# Mutations in an antibody Fv directed at Bacillus subtilis YqfT

Target, the uncharacterized protein YqfT: MILFQRIILQRLNQATADDLLKYSKQYGISLTRSQAVEVANLLYGKNVNIFNESERMRLLKQVETITSKETAQTVNELFKQFTS

Starting Fv: VH: QVQLVESGGGVVRPGRSLRLSCAASGFTDDDYLDNWVRQAPGKGLEWVAYIFLGEEFIYYRDSVKGRFTISRDDSKNTLYLQMNSLRTEDTAVYYCARLEITLKLGGRLFFYVEVWGLGTTVTVSS VL: DIVMTQSPLSLSVTPGEPASISCRSSQSLRFGGGNGFLDWYLQKPGHSPQLLIYLASYKASGVPDRFSGSGSGTEYTLKISRVEAEDVGVYYCMQIVHEPLTFGQGTKLEIK

The two are predicted to dock like this:
């Protein structure tokens, strides 16, 4: 695993609702505070590896349930920029 | 204006200890990977260690592992290198260097060492 | 460890003439479809290093247009289109892909 990937995974593993709201604005993703809290609960301390396809797809399905199909697709496209 | 200033260098005998400090100013972002890089007299640059997000993400070059400890005090905006069991081979100018991590709209990552300190000299001799 | 090999290790250039420095890595520095996580630094005599090029080809702020970087994968080049007296120093490539972070040996540029 390269340094860049480990930095991203560490940021996700420490992500709070406030961090997710900041990132959502930065990447043009619509996210309410309630949704940010729910998504943060999926990430904080869970050691989710978005560079593993199975873990990434599981996360995206949970994000879709919390937010929307459109939001999950946008998040998936962002992940592809890091994983391609 | 961003700045890194090292201190704590000196002349010591082998087996002794020194603590280097690197004071950061003009920075407001928490997304830095802080490094120590050294340069022996007449030699090239050699990476020593880095720290990111406190103590959870720390790495050392093999030749200093177990002897050197990198740490950061965010309340003082200061990076440290505790150097124990010093050897003559550790003689160098020590630089702190801050690697900026910037994620731009559209997912591009900018990842580079923009800011270097002026260096502090450590001499280990008998 | 990723080994970084610079060539040449020393370069003597007449002012106004071009210079080219190569850097080869023992492993690909490419990730995510980009050129590579490869920086170039200049250390002028008596000074700390300064960033010239990042991500193989992007010029750092304030770096003159005569400097350019290119390359991908395992092979990278720094070019100076017209060398000036202020360009004297040691040039280093650095990889930021895997620990330990590693530099090339350095290329000393002198004025002939």
């Amino acid at each position: 695993m390269i340094l860049f990937q480990r930095i991203i995974l560490q940021r996700l593993n420490q992500a709070t609702a406030d961090d997710l709201l900041k990132y959502s604005k930065q990447y043009g993703i619509s996210l309410t505070r309630s949704q940010a809290v729910e998504v943060a609960n999926l990430l904080y301390g869970k050691n989710v590896n978005i560079f593993n396809e199975s873990e990434r797809m599981r996360l995206l399905k949970q994000v879709e349930t919390i937010t929307s199909k459109e939001t999950a697709q946008t998040v998936n496209e962002l992940f592809k920029q890091f994983t391609s | 204006q961003v700045q890194l200033v090292e201190s704590g260098g000196g002349v010591v005998r082998p087996g002794r200890s020194l603590r280097l400090s690197c004071a950061a100013s003009g920075f407001t972002d928490d997304d830095y990977l802080d490094n120590w890089v050294r340069q022996a007299p007449g030699k090239g640059l050699e990476w020593v260690a880095y720290i990111f997000l406190g103590e959870e993400f720390i790495y050392y070059r093999d030749s200093v592992k177990g002897r050197f400890t990198i740490s950061r005090d965010d309340s003082k905006n200061t990076l440290y290198l505790q150097m124990n069991s010093l050897r003559t081979e550790d003689t160098a100018v020590y630089y702190c260097a801050r690697l900026e991590i910037t994620l731009k709209l559209g997912g591009r990552l900018f990842f580079y060492v923009e800011v270097w300190g002026l260096g502090t000299t450590v001499t280990v001799s008998s | 460890d990723i080994v970084m090999t610079q060539s040449p290790l020393s370069l003597s250039v007449t002012p106004g003439e071009p210079a080219s420095i190569s850097c080869r890595s023992s492993q690909s520095l490419r990730f995510g479809g980009g050129n590579g996580f490869l920086d170039w630094y200049l250390q002028k005599p008596g000074h700390s290093p300064q960033l010239l090029i990042y991500l193989a080809s992007y010029k750092a702020s304030g770096v003159p247009d005569r400097f350019s970087g290119s390359g991908s994968g395992t092979e990278y080049t720094l070019k100076i289109s017209r060398v000036e007296a202020e360009d004297v120093g040691v040039y280093y490539c650095m990889q930021i892909v895997h620990e330990p972070l590693t530099f090339g040996q350095g290329t000393k540029l002198e004025i002939k």

## The site

The starting Fv lay along the target's N-terminal helix. Its heavy chain (HC) met the nonpolar L3 and I7 and the polar R6, Q10 and R11, while CDR-H3 extended to Q26, Y27 and F82. Its light chain (LC) engaged I2, L3, F4 and R6. Binder residues carry an HC or LC prefix, and unprefixed residues are the target's. Numbering is sequential along each chain rather than by an antibody scheme. All structures and outcomes were computed predictions, with no experimental check.

## The heavy-chain loops and the polar part of the helix

The first mutant combined HC L33D, HC L53P, HC E56S and HC G107L, and ranked level with the starting design. In a shifted pose, HC D33 took over the salt bridge to R11 from HC D31. HC L107 reached Y27 and L78 and made a backbone hydrogen bond to Q81, which the glycine had only grazed. HC F57 left L3 and I7, possibly offsetting these gains.

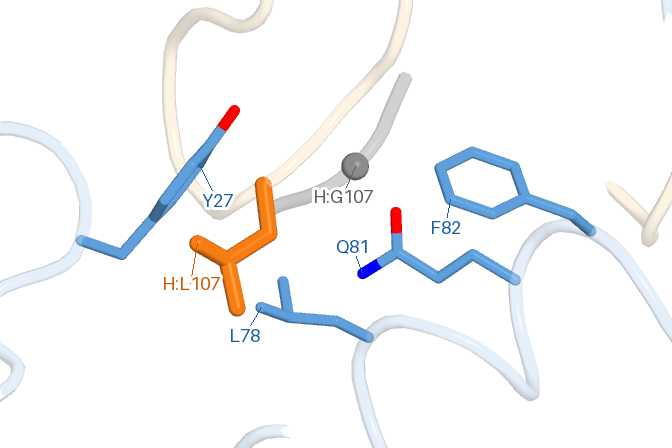
HC G107L near target Y27, L78, Q81 and F82, with the old residue in gray, the new in orange and the target's in blue. Dashes in these pictures mark polar contacts in a single prediction; the text goes by what most predictions agree on, which may be fewer bonds.

Together, HC E56S, HC K104D, HC L109P and LC F31Y were predicted to be harmless. The serine kept the glutamate's hydrogen bond to Q10, and the tyrosine stayed against I2. HC P109 met Q81 and F82 where the leucine had no stable partner, but the salt bridge from HC D31 to R11 was lost.

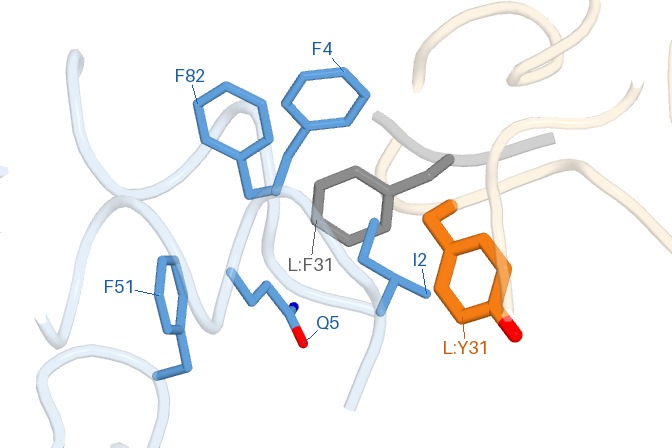
LC F31Y with target I2, F4, Q5, F51 and F82.

HC G106T, in CDR-H3, left the ranking essentially unchanged. The glycine had brushed Q81, and the threonine made no lasting contact. Elsewhere, HC F52 gained L3 and R6 as HC F57 gave up L3 and I7.

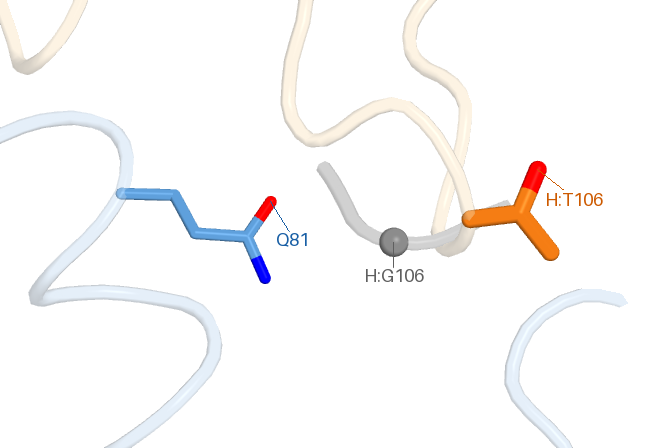
HC G106T with target Q81.

The pair HC E56S and HC G107L was predicted to be tolerated, without benefit. Here the serine did not retain the bond to Q10, and the leucine only skimmed Q81, as the glycine had. The backbone of HC L105 and HC G106 gained hydrogen bonds to Y27, while HC F57 again left L3 and I7.

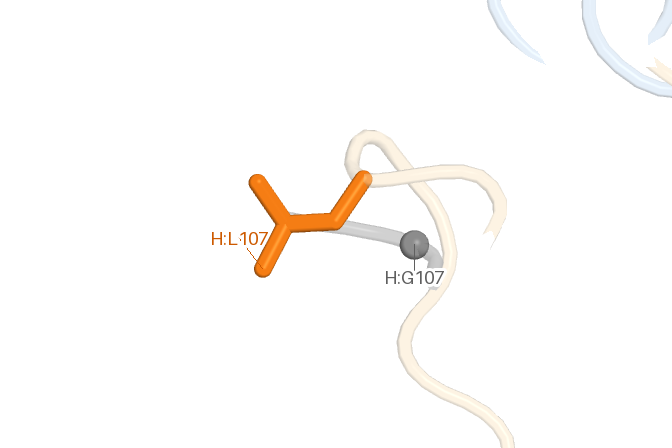
HC G107L, with the old binder overlaid on the new pose and no target residue near enough to draw.

A mutant carrying HC E56S, HC L103I, HC K104D and LC F31Y ranked neither higher nor lower. HC I103 reproduced the leucine's contacts with Q26, Y27 and F82, and HC D104 had no stable partner. HC S56 bonded to Q14 as well as Q10, and LC Y31 added contact with F4 and a hydrogen bond to Q5. The contacts did not explain why these additions brought no gain.

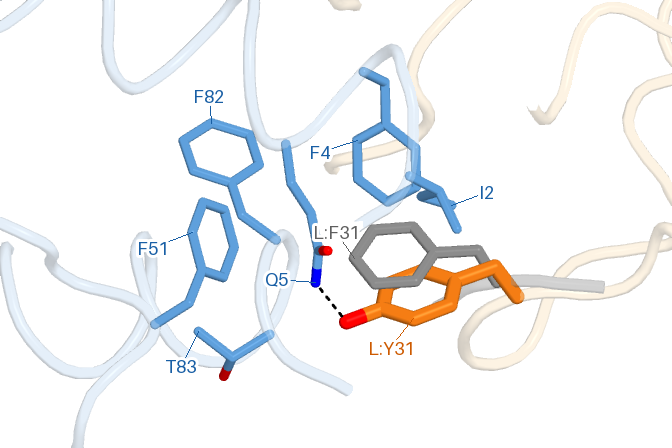
LC F31Y among target I2, F4, Q5, F51, F82 and T83.

For HC D31E, HC L53P, HC K104D and HC F111L, the predicted effect was neutral. The pose shifted, HC L111 reached I7, and the backbone bond to Q26 passed from HC L103 to HC D104. HC E31 kept the aspartate's charge but not its salt bridge to R11, and HC P53 lay only loosely by Q10. The starting design remained the running best.

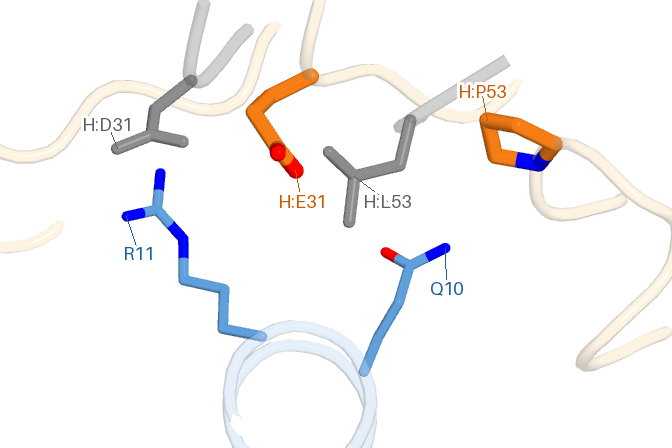
HC D31E and HC L53P with target Q10 and R11.

HC L53P alone ranked better and became the running best. This CDR-H2 leucine had rested against Q10, which the proline scarcely reached, so the benefit was probably indirect. The pose shifted: HC F52 gained L3 and R6, HC F57 left L3 and I7, and HC L109 and HC F111, previously without stable contacts, now lay against F4 and I7. Proline restricts the backbone and may have favored this seating. The earlier mutants containing it had also shifted, but both lost the salt bridge between HC D31 and R11, and their other mutations may have masked its benefit.

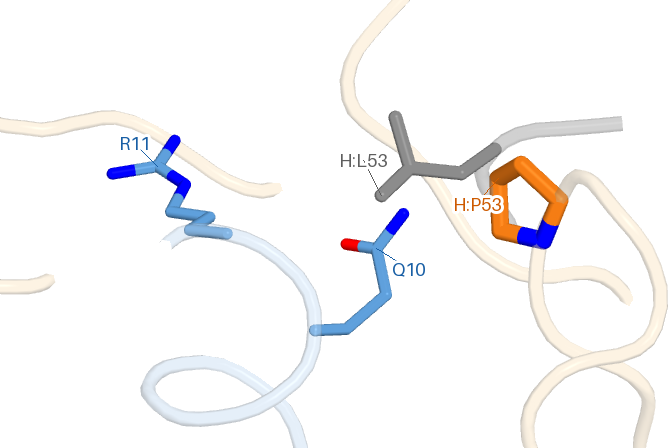
HC L53P with target Q10 and R11.

## CDR-H3 and the flanking loops

On the HC P53 background, HC L109V, HC F110K, HC F111L and LC F31Y were predicted to be tolerated, and the running best stood. The smaller side chains covered less of the helix: HC V109 kept F4 but lost I7 and I8, and HC L111 lost L3. HC K110 found no stable partner, and LC Y31 stayed on I2. A shift in pose brought HC L33 onto L3, perhaps compensating.

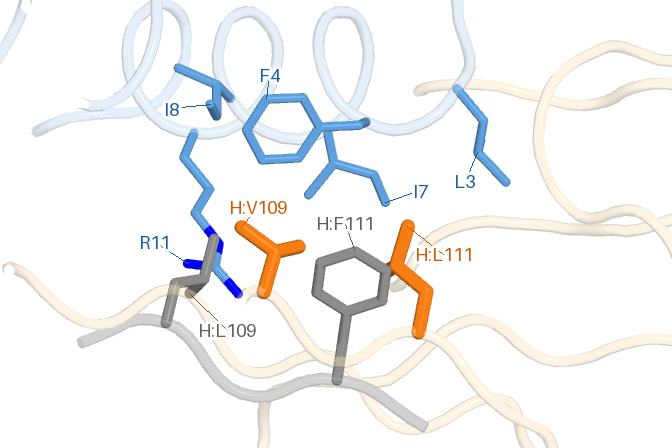
HC F111L and HC L109V with target L3, F4, I7, I8 and R11.

HC E56S with HC G106E made no appreciable difference to the ranking. The serine hydrogen-bonded to Q10, against which the glutamate had leaned, and HC E106 did not steadily engage the target. A hydrogen bond to R6 passed from HC Y59 to HC Y50, suggesting an even exchange.

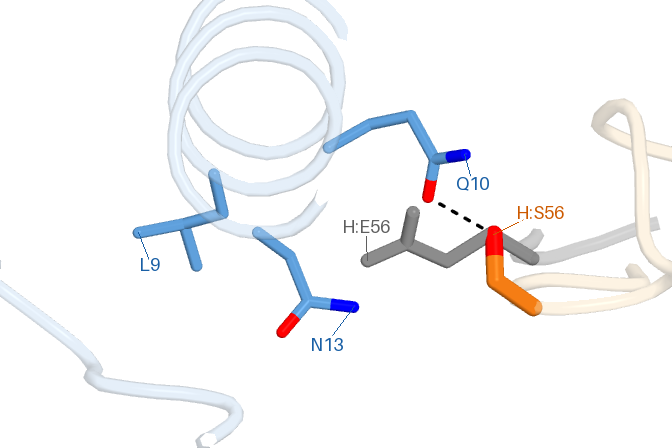
HC E56S with target L9, Q10 and N13.

The combination of HC E56S, HC I101F, LC G32K and LC V97Y was predicted to be advantageous, and all four were carried forward. LC G32 had made only glancing contact with the target's C-terminal end, whereas the long lysine bonded to the backbone of K80 and lay against S84. HC F101 kept the contact with I7, and LC Y97 kept both I2 and the main-chain hydrogen bond with L3. HC S56 bonded to Q10. The added reach or the larger aromatic surfaces may have helped, but no mutation could be credited individually.

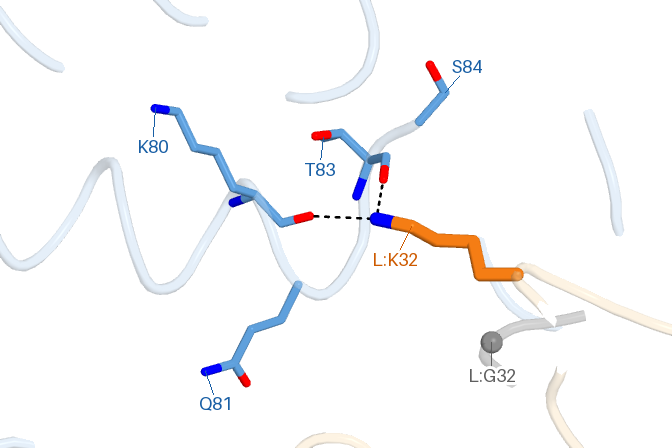
LC G32K with target K80, Q81, T83 and S84, the old binder overlaid on the new pose.

## The light chain and the target's termini

Added alone to this running best, LC F31Y had a neutral predicted effect. The ring stayed against I2 and F4, while nonpolar contact with F82 gave way to a hydrogen bond to its backbone. HC L103 gained I8 and R11, but HC F111 lost L3 and LC H98 lost its bond to M1.

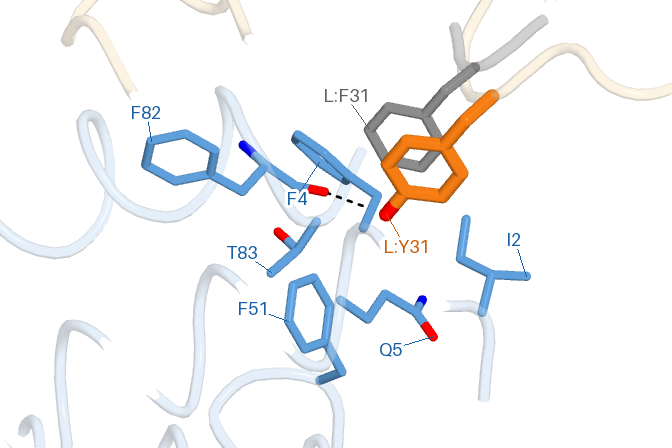
LC F31Y beside target I2, F4, Q5, F51, F82 and T83.

LC H98M, in CDR-L3, ranked worse. Methionine preserved the contact with I2, but its side chain could not replace the histidine's hydrogen bond to the M1 backbone. That bond had disappeared without penalty in the preceding mutant, so it was unlikely to be the whole cause. The loss of HC F52 contacts with L3 and R6 may have contributed.

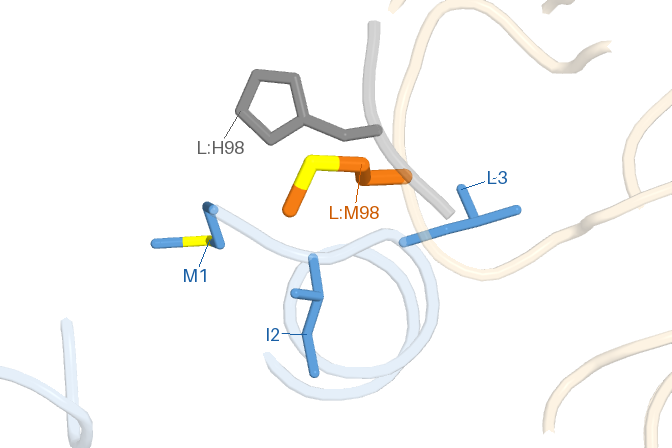
LC H98M with target M1, I2 and L3.

## The loops around the helix and target F82

HC F57Y, HC L99F, HC G106Y and HC L109Y together ranked on a par with the running best. HC Y57 added a hydrogen bond to R6 but no longer met L9. None of the new CDR-H3 rings found a firm contact, and HC Y109 gave up the leucine's hold on F4 and I7. New contacts from HC L103 to R11 and F82 may have balanced the losses.

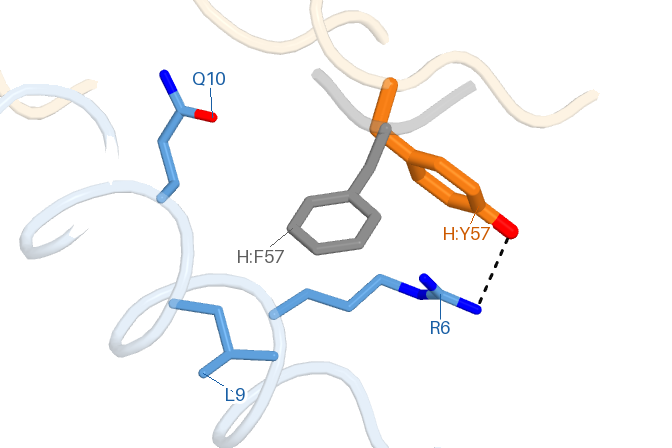
HC F57Y with target R6, L9 and Q10.

The mutant with HC D30S and HC L109V ranked lower. Neither aspartate nor serine at HC position 30 steadily touched the target. The shorter HC V109 kept F4 but lost I7; HC F111 also left I7, and HC S56 lost its bond to Q10. Thinner coverage of the helix was a plausible cause, although the valine had been tolerated in another combination and an effect of removing the aspartate's charge could not be excluded.

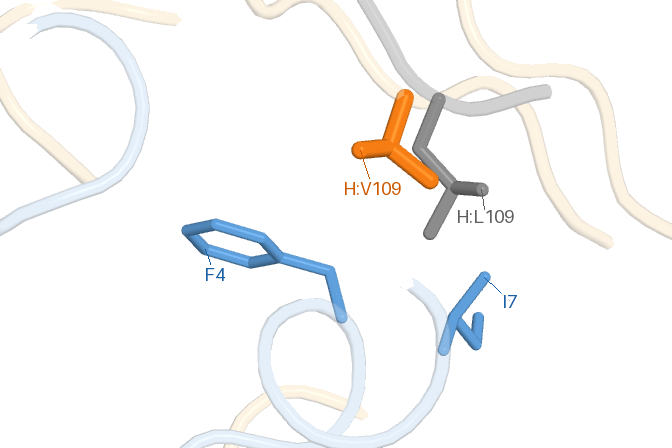
HC L109V with target F4 and I7.

For HC L103I with LC F31Y, the predicted effect was positive, and this mutant became the running best. HC L103 had only grazed I8, whereas the β-branched isoleucine sat against I8, R11 and F82. LC Y31 again bonded to the F82 backbone. Since LC F31Y alone had been neutral on the same background, the gain appeared to require the isoleucine, possibly in concert with the tyrosine. Context seemed to matter too: both had been in a neutral mutant of the starting design, where HC I103 met Q26, Y27 and F82.

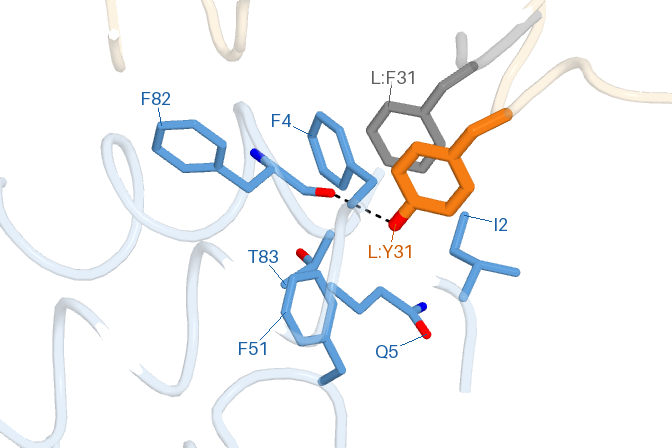
LC F31Y shown with target I2, F4, Q5, F51, F82 and T83.

LC G33R, in CDR-L1, was predicted to be harmless but was not retained. Neither glycine nor arginine had a stable target partner. The neighboring LC K32 gained hydrogen bonds to the backbone of F82 and S84, while LC H98 lost contact with I2.

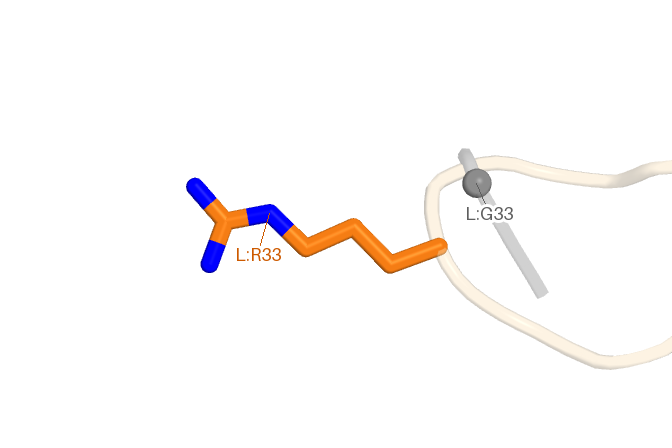
LC G33R, with no target residue near enough to draw.

HC K104D was predicted to be damaging. The lysine had merely brushed F82, and the aspartate was similarly peripheral to Q26 and Y27, but the adjacent HC I103 lost I8 and F82. The mutation had been tolerated in combinations made from the starting design, so its cost here may have come from disturbing the newer seating of HC I103.

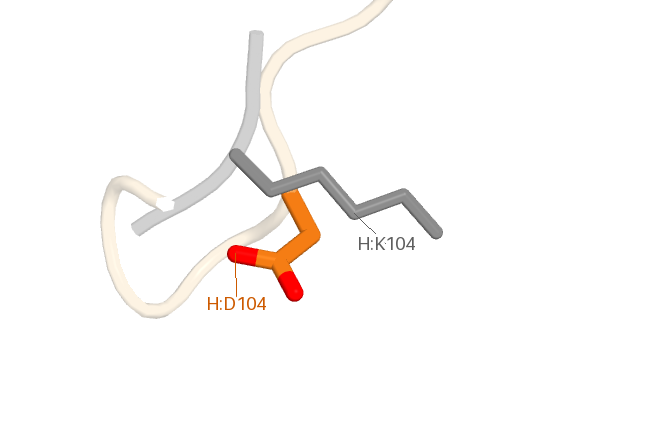
HC K104D, with no target residue within drawing distance.

## The interface as a whole

The best design overall carried HC L53P, HC E56S, HC I101F, HC L103I, LC F31Y, LC G32K and LC V97Y. It ranked far better than the start, and its interface was predicted with moderate confidence.

Final Fv: VH: QVQLVESGGGVVRPGRSLRLSCAASGFTDDDYLDNWVRQAPGKGLEWVAYIFPGESFIYYRDSVKGRFTISRDDSKNTLYLQMNSLRTEDTAVYYCARLEFTIKLGGRLFFYVEVWGLGTTVTVSS VL: DIVMTQSPLSLSVTPGEPASISCRSSQSLRYKGGNGFLDWYLQKPGHSPQLLIYLASYKASGVPDRFSGSGSGTEYTLKISRVEAEDVGVYYCMQIYHEPLTFGQGTKLEIK

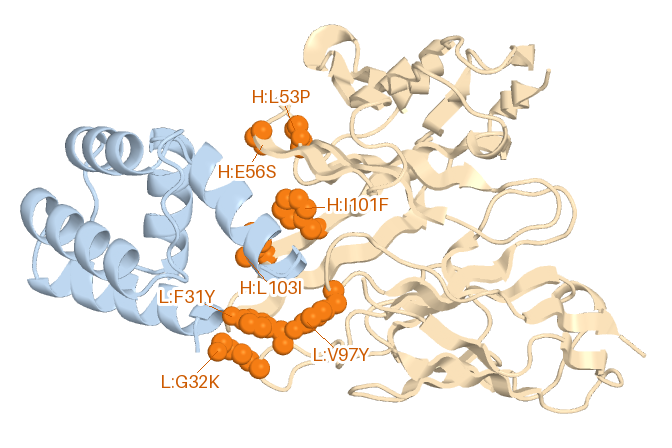
The final complex, with the target in pale blue, the binder in pale orange and side chains that differ from the start as orange spheres.

The predictions favored broad nonpolar coverage of target I2, L3, F4, I7 and I8. Aromatic rings supplied much of it, at HC Y50, HC F52, HC F101, HC F111, LC Y31, LC F37 and LC Y97. Aliphatic side chains completed it, with HC L109 against the helix and HC I103 spanning I8, R11 and F82. Proline was favored at HC position 53, apparently for its influence on the pose.

Around this core, the favored design had acidic partners for the arginines (HC D31 for R11 and LC E99 for R6), a small hydrogen-bonding partner for Q10 in HC S56, and a main-chain bond between LC Y97 and L3. LC Y31 and LC K32 offered hydrogen-bond donors to the target's C-terminal backbone.

The predictions disfavored methionine at LC position 98, HC L109V combined with HC D30S, and aspartate at HC position 104 once HC I103 was seated against I8 and F82. Mutants with larger side chains at HC positions 106 and 107 or LC position 33 brought no predicted gain, and new contacts were often accompanied by losses elsewhere in the interface.